Substitutions in a minibinder against an HTH GntR-type domain protein

Target, an HTH GntR-type domain-containing protein: MTALESDDSPIYLRLRGIIVAAILDGAYREGDQLPSVRAFAAEHGANPLTVAKAYQTFQDDGYVTVRRGVGMFVAPGAVGRLRDAERAQFLERVWPRVKAQIDRVGLDAEDLLDRAHA

Starting binder, 87 residues: SDEEAMAEIEARVERLIEQLEKYLEKYEKELAAEKGDSPESRRKKRELRAKIRMIKALLILYYEGDKSLAYQEQIARYAEEFLAALQ

Predicted complex (target, then binder):
């Protein structure tokens, strides 16, 4: 059974990132209905089962609720909880690697921040 | 007729979903009971988690409520393939 590789697939990770960004950027607010599995799969050229797996993980983590026969909804309090989790993961997993690369290539962090303020 | 075909596939999907829900409960109980950290225990947990995740994803497809004949047939096919693989 080959279904397990979808959790690490480029398509799965991209779909997850799209949904996370949409929630954190305010496109979907607490209580809003998320795109249907079928619609989201068609939009991104993905297998419906891959989309369903992404929604399933959000349901397990408490970010999405499923209303049987209706669809997927942003769970109460999910926006704040998701933001906190994403912040923690960035500081713990992403930033150390970025900082190491900044140091390796000789960039100055203060200079980089000045570039972002354009 | 199209109404008869839809009714047949809907009934078939309902039976498959009921089977999946029973397997989900079984596997979640087995996972919770698996306390060890041996290589054998870790492999068993990985296999149980994979089965649980697949069932939950199949249930998401069903719970969404898409009524099209083609979509219902796709759900049934995925569910039947999963259940057959358990044999």
């Amino acid at each position: 059974m080959t279904a397990l590789e979808s959790d690490d697939s480029p398509i799965y990770l991209r779909l997850r990132g799209i949904i996370v960004a949409a929630i954190l950027d305010g496109a979907y607010r607490e209580g809003d209905q998320l795109p249907s599995v079928r619609a989201f799969a068609a939009e991104h050229g993905a297998n419906p089962l891959t989309v369903a797996k992404a929604y399933q993980t959000f349901q397990d983590d408490g970010y999405v609720t499923v209303r049987r026969g209706v669809g997927m909804f942003v769970a109460p309090g999910a926006v704040g909880r998701l933001r906190d989790a994403e912040r923690a993961q960035f500081l713990e997993r992403v930033w150390p690697r970025v900082k190491a690369q900044i140091d390796r290539v000789g960039l100055d962090a203060e200079d980089l921040l000045d570039r972002a303020h354009a | 007729s199209d109404e008869e075909a839809m009714a047949e596939i809907e009934a078939r999907v309902e039976r498959l979903i009921e089977q999946l829900e029973k397997y989900l409960e079984k596997y979640e109980k087995e996972l919770a009971a698996e306390k060890g950290d041996s290589p054998e225990s870790r492999r068993k947990k990985r296999e149980l988690r994979a089965k649980i995740r697949m069932i939950k994803a199949l249930l998401i497809l069903y719970y969404e409520g898409d009524k099209s004949l083609a979509y219902q047939e796709q759900i049934a096919r995925y569910a039947e393939e999963f259940l057959a693989a358990l044999q």

The site combined a helical face of the target (Val37, Arg38, Pro48, Leu49, Ala52, Lys53, Gln56, Asp60) with the strands and turn from Val66 to Met72. The binder laid its second helix along that face, its following loop beside target Arg38, and its third helix near target Asn47 and Met1. All structures and binding outcomes here were computed, not measured.

1. With A50L present, the binder's predicted hold on the target loosened greatly. Ala50, in helix 2, had only grazed target Leu4, and the mutant could not be placed reliably. So marginal a contact did not explain the loss.

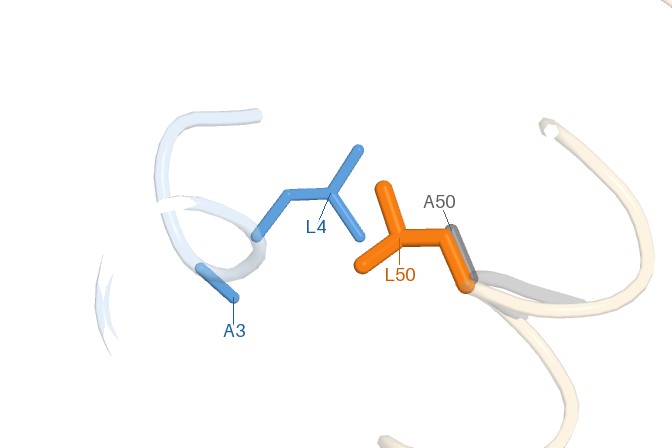
A50L laid onto the earlier design's pose near target Ala3 and Leu4, with the old side chain gray, the new one orange and target residues blue. These views use one predicted model apiece and draw its polar contacts as dashes; the text counts only contacts that most of the models share.

2. The E14N/F82D mutant was predicted to bind less tightly than the starting design, and its position was uncertain. Glu14 in helix 1 had made no lasting contact, while Phe82 in helix 3 had rested against target Met1. Aspartate would be a poor partner for methionine, but the substitutions were not separated.

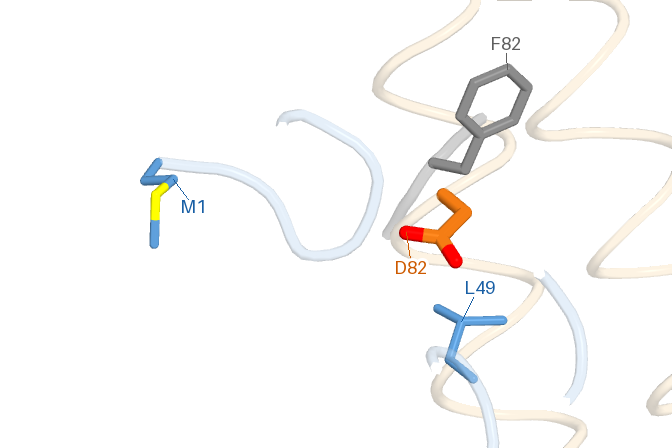
F82D with target Met1 and Leu49.

3. For A50K, the model gave improved binding, making this the best design so far. Lys50 made no persistent target contact, though binder Ala85 now met target Met1, so the benefit may have been indirect. Size alone could not explain leucine's result here; perhaps the position preferred a flexible, charged side chain.

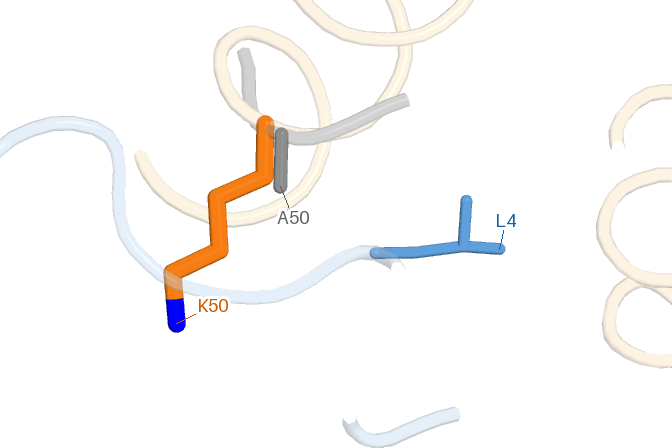
A50K with target Leu4.

4. E28K brought no real change in computed affinity and was not kept. Neither glutamate nor lysine at this helix 1 position engaged the target, which probably explained the tolerance of a charge reversal. Elsewhere, binder Leu61 picked up target Leu49.

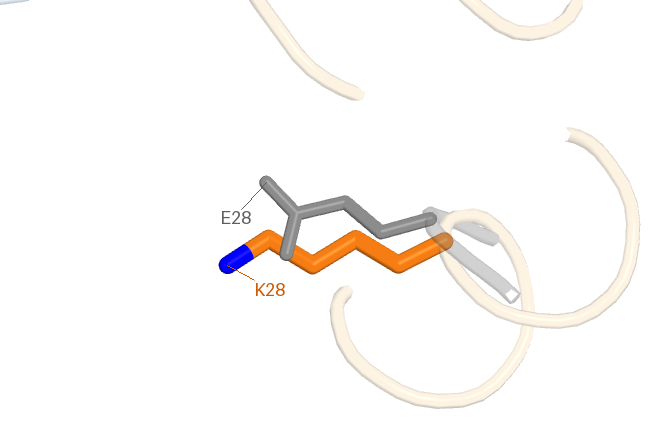
E28K, with no target residue close enough to draw.

5. R53K/L61Y was, in short, far worse in the prediction, with no dependable binding arrangement. In helix 2, Arg53 had formed a salt bridge with target Asp7, and Leu61 had nestled among target Val37, Pro48 and Ala52. Lysine preserved the charge, so I suspected the bulky tyrosine, though the pair left that open.

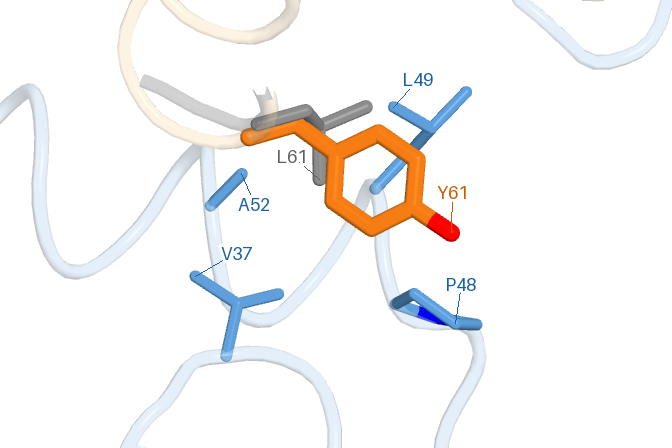
L61Y with target Val37, Pro48, Leu49 and Ala52.

6. K56S/A57E likely made a much looser binder, and no convincing complex emerged. Binder Lys56 had lain against target Gln56 and paired with target Asp60, while binder Ala57 fitted against target Ala52 and Lys53. Serine could not keep the salt bridge and glutamate may have crowded a close fit; either could have been responsible.

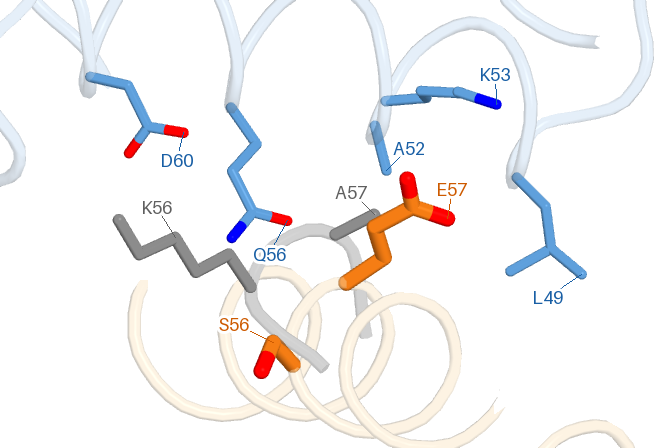
K56S/A57E with target Leu49, Ala52, Lys53, Gln56 and Asp60.

7. With Q74R/F82V in helix 3, the modelled grip weakened sharply and the placement became unreliable. Gln74 had only brushed target Pro48, and Phe82 no longer held a stable contact in the best design so far. The contacts offered little explanation.

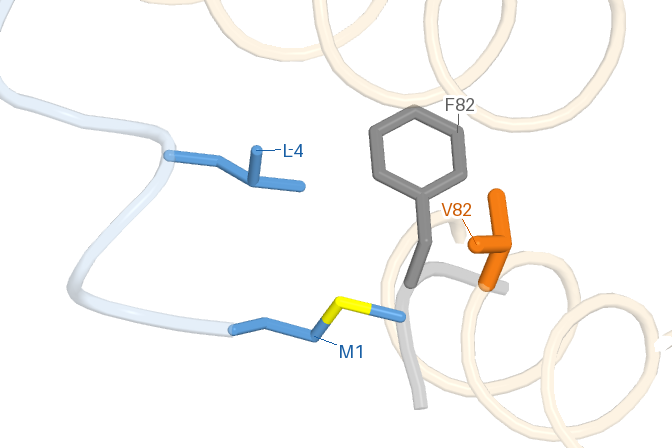
F82V with target Met1 and Leu4.

8. The R53K/L61W mutant was predicted to bind far less tightly than the best design so far, without a settled position. It altered the same binder residues that had met target Asp7 and the Val37, Pro48 and Ala52 patch. Tryptophan might have overfilled that patch, but the accompanying lysine again confounded the reading.

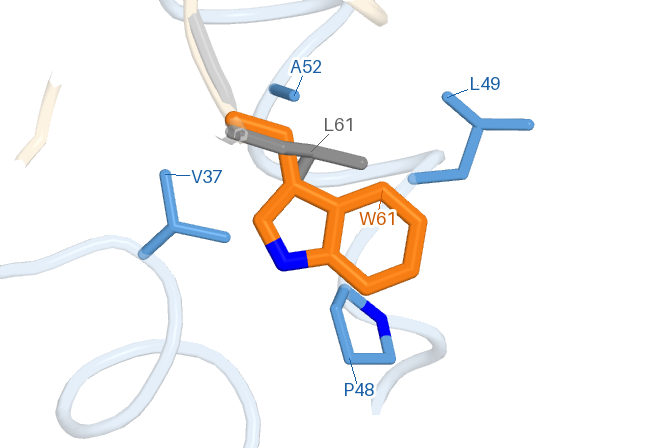
L61W with target Val37, Pro48, Leu49 and Ala52.

9. For Y78G, the model gave severely impaired binding and no trustworthy complex. Tyr78 in helix 3 had hydrogen-bonded to target Asn47 and leaned on target Leu49. Glycine could do neither, and may also have destabilized the helix.

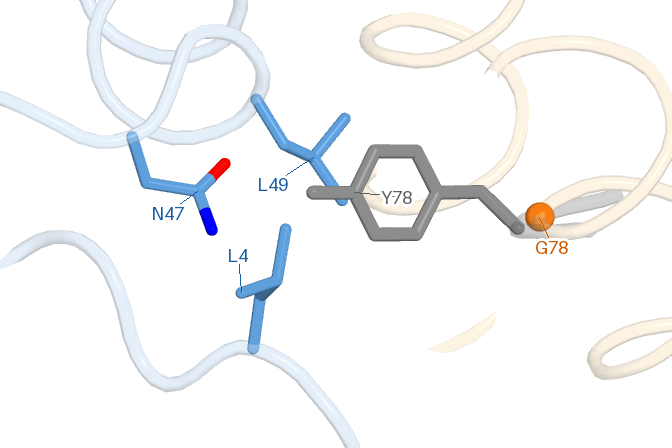
Y78G with target Leu4, Asn47 and Leu49.

10. E18D/G65P brought a gain in computed affinity and became the best design so far. Position 18 in helix 1 stayed out of contact. In the loop, Gly65 had skimmed target Gly69, whereas Pro65 sat against target Gly69 and Val70 and made a backbone hydrogen bond to target Arg38. Binder Asp66 traded its Arg38 salt bridge for a backbone hydrogen bond, and binder Glu21 lost its pairing with target Arg68. Proline plausibly stiffened the loop, although it was not tested alone.

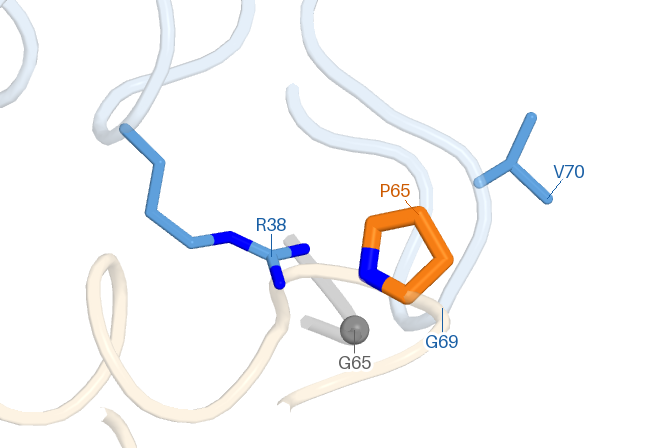
G65P with target Arg38, Gly69 and Val70.

11. L61F/P65Y came out far worse in the prediction and could not be positioned with confidence. Binder Leu61 had contacted target Pro48, Leu49 and Ala52, and binder Pro65 had met target Arg38, Gly69 and Val70. Either aromatic ring might have been too large, and losing proline may have slackened the loop.

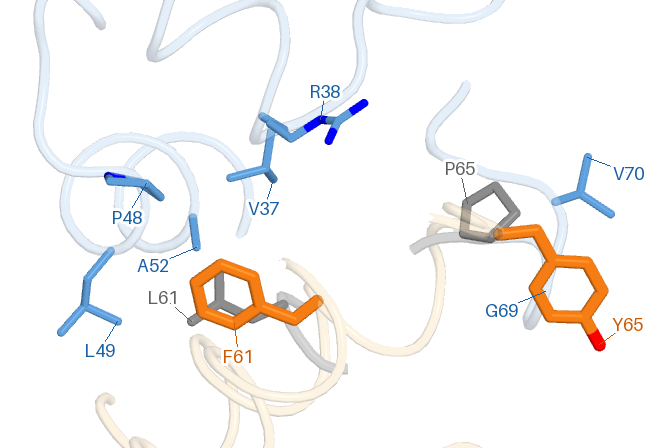
L61F/P65Y with target Val37, Arg38, Pro48, Leu49, Ala52, Gly69 and Val70.

12. E64W/Q74I likely made the binder much looser, leaving its placement unresolved. Glu64 in the loop had lain against target Ser36 and Val37, hydrogen-bonded to the Val37 backbone and paired with target Arg38. Tryptophan lacked the carboxylate for this, making it a likelier cause than replacing Gln74 at the fringe of target Pro48, though neither was isolated.

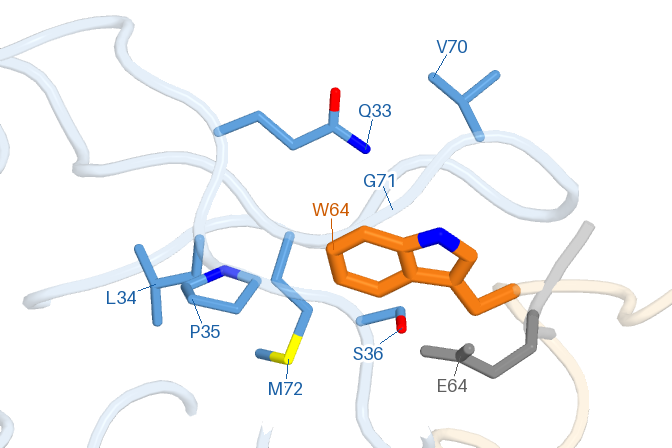
E64W with target Pro35, Ser36, Val70, Gly71 and Met72.

13. With M54Q, the predicted hold stayed about the same, and the substitution was not kept. Met54 in helix 2 had covered target Leu49 and Lys53, whereas glutamine only grazed target Leu4. The methionine contacts apparently contributed little.

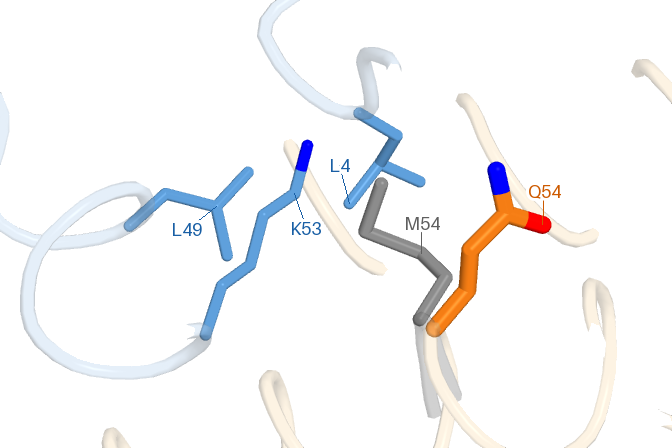
M54Q with target Leu4, Leu49 and Lys53.

14. The E64D mutant was predicted to bind less tightly than the best design so far. Asp64 hydrogen-bonded to the backbone of target Val37 and Arg38, but gave up glutamate's Ser36 contact and Arg38 salt bridge. Binder Pro65 also lost its hydrogen bond to that arginine. With the charge unchanged, reach seemed to matter.

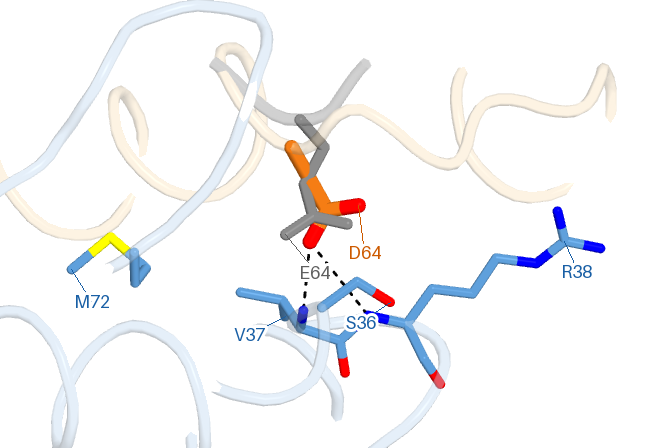
E64D with target Ser36, Val37, Arg38 and Met72.

15. For I60M, the model gave impaired binding. Methionine kept this helix 2 position's contacts with target Ala52, Tyr55 and Gln56 and added Val37, but binder Tyr63 and Pro65 lost target Val66 and Val70, respectively. The longer side chain may have nudged the neighboring loop away from the target's strands.

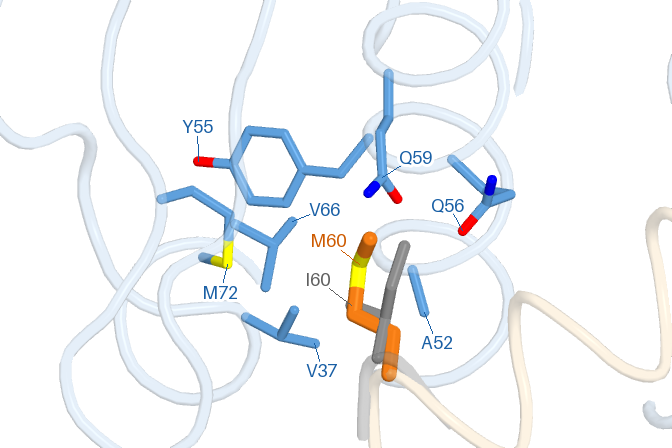
I60M with target Val37, Ala52, Tyr55, Gln56, Val66 and Met72.

16. P65G/Y71N brought a loss in computed affinity. Gly65 retained only a faint touch on target Gly69, giving up proline's contacts with Val70 and Arg38. In helix 3, Asn71 still met target Arg38 but lost tyrosine's contact with Pro48. Binder Gln74 gained a hydrogen bond to Arg38, evidently without compensating, and the cost could not be assigned to either substitution.

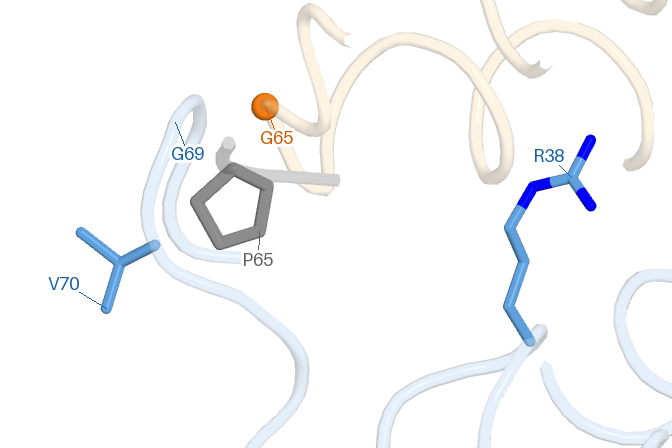
P65G with target Arg38, Gly69 and Val70.

17. S68D was, in a word, better by prediction, and became the best design so far. Binder Ser68 in the loop had scarcely reached target Arg38; aspartate lay against it and formed a salt bridge. Binder Glu21 regained target Arg68, while the backbone hydrogen bonds from binder Pro65 and Asp66 to Arg38 disappeared. The added charge pairing probably outweighed those losses.

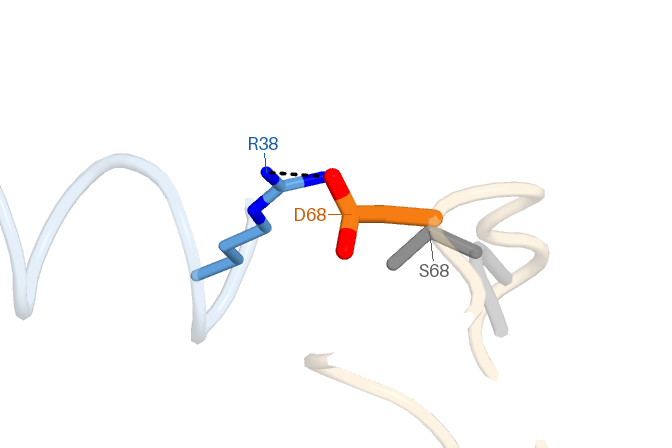
S68D with target Arg38.

18. L61W likely made a far looser binder and was not kept. Leu61 had fitted among target Val37, Pro48 and Ala52; tryptophan touched Pro48 and Leu49 instead, and binder Met54 lost target Lys53. The ring seemed too large to sit where leucine had, consistent with the earlier mutants carrying aromatics here.

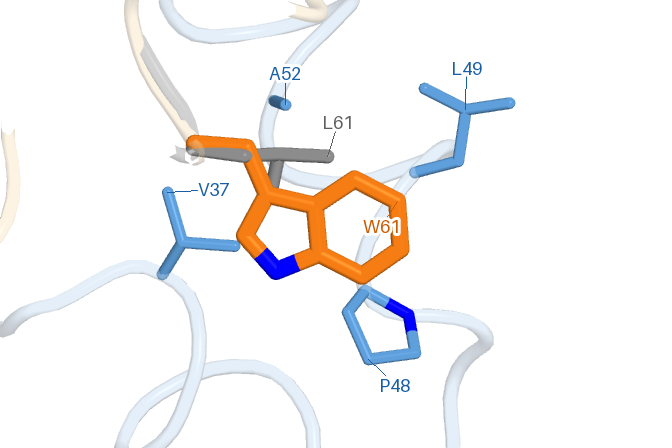
L61W with target Val37, Pro48, Leu49 and Ala52.

The best design overall was mutant 17, carrying E18D/A50K/G65P/S68D. It was predicted to bind far better than the start, with a confidently modelled interface.

Final binder: SDEEAMAEIEARVERLIDQLEKYLEKYEKELAAEKGDSPESRRKKRELRKKIRMIKALLILYYEPDKDLAYQEQIARYAEEFLAALQ

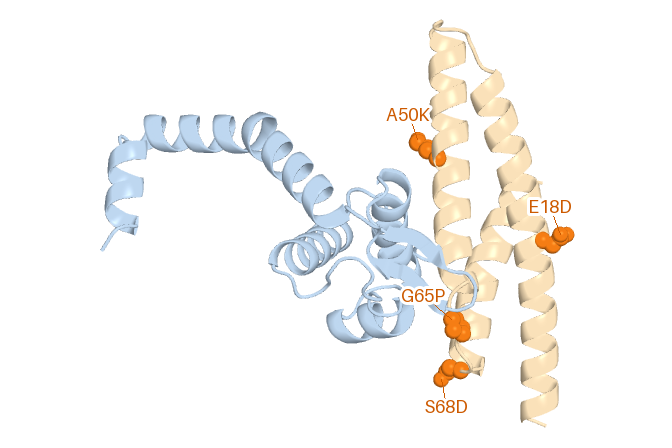
The whole final complex, with the target pale blue, the binder pale orange and side chains that differ from the start as orange spheres.

Against this target, the predictions favored aliphatic side chains of closely matched size in binder helix 2: Leu61 among target Val37, Pro48 and Ala52, and Ile60 against target Tyr55, Gln56 and Met72. In helix 3 they favored Tyr78, serving both target Asn47 and Leu49. In the loop they favored acids around target Arg38, with Asp68 joining Asp66 in salt bridges and a full-length Glu64 reaching the target's Val37 backbone. Lysine was preferred at binder position 50, for unclear reasons.

Support for binder Pro65 against target Gly69 and Val70, Lys56 opposite target Asp60, a small Ala57, and Tyr71 against target Arg38 and Pro48 came only from paired substitutions. Binder positions 28 and 54 tolerated the replacements tried. The predictions argued against aromatics at binder position 61, methionine at 60, leucine at 50, a shorter acid at 64 and removal of the ring at 78.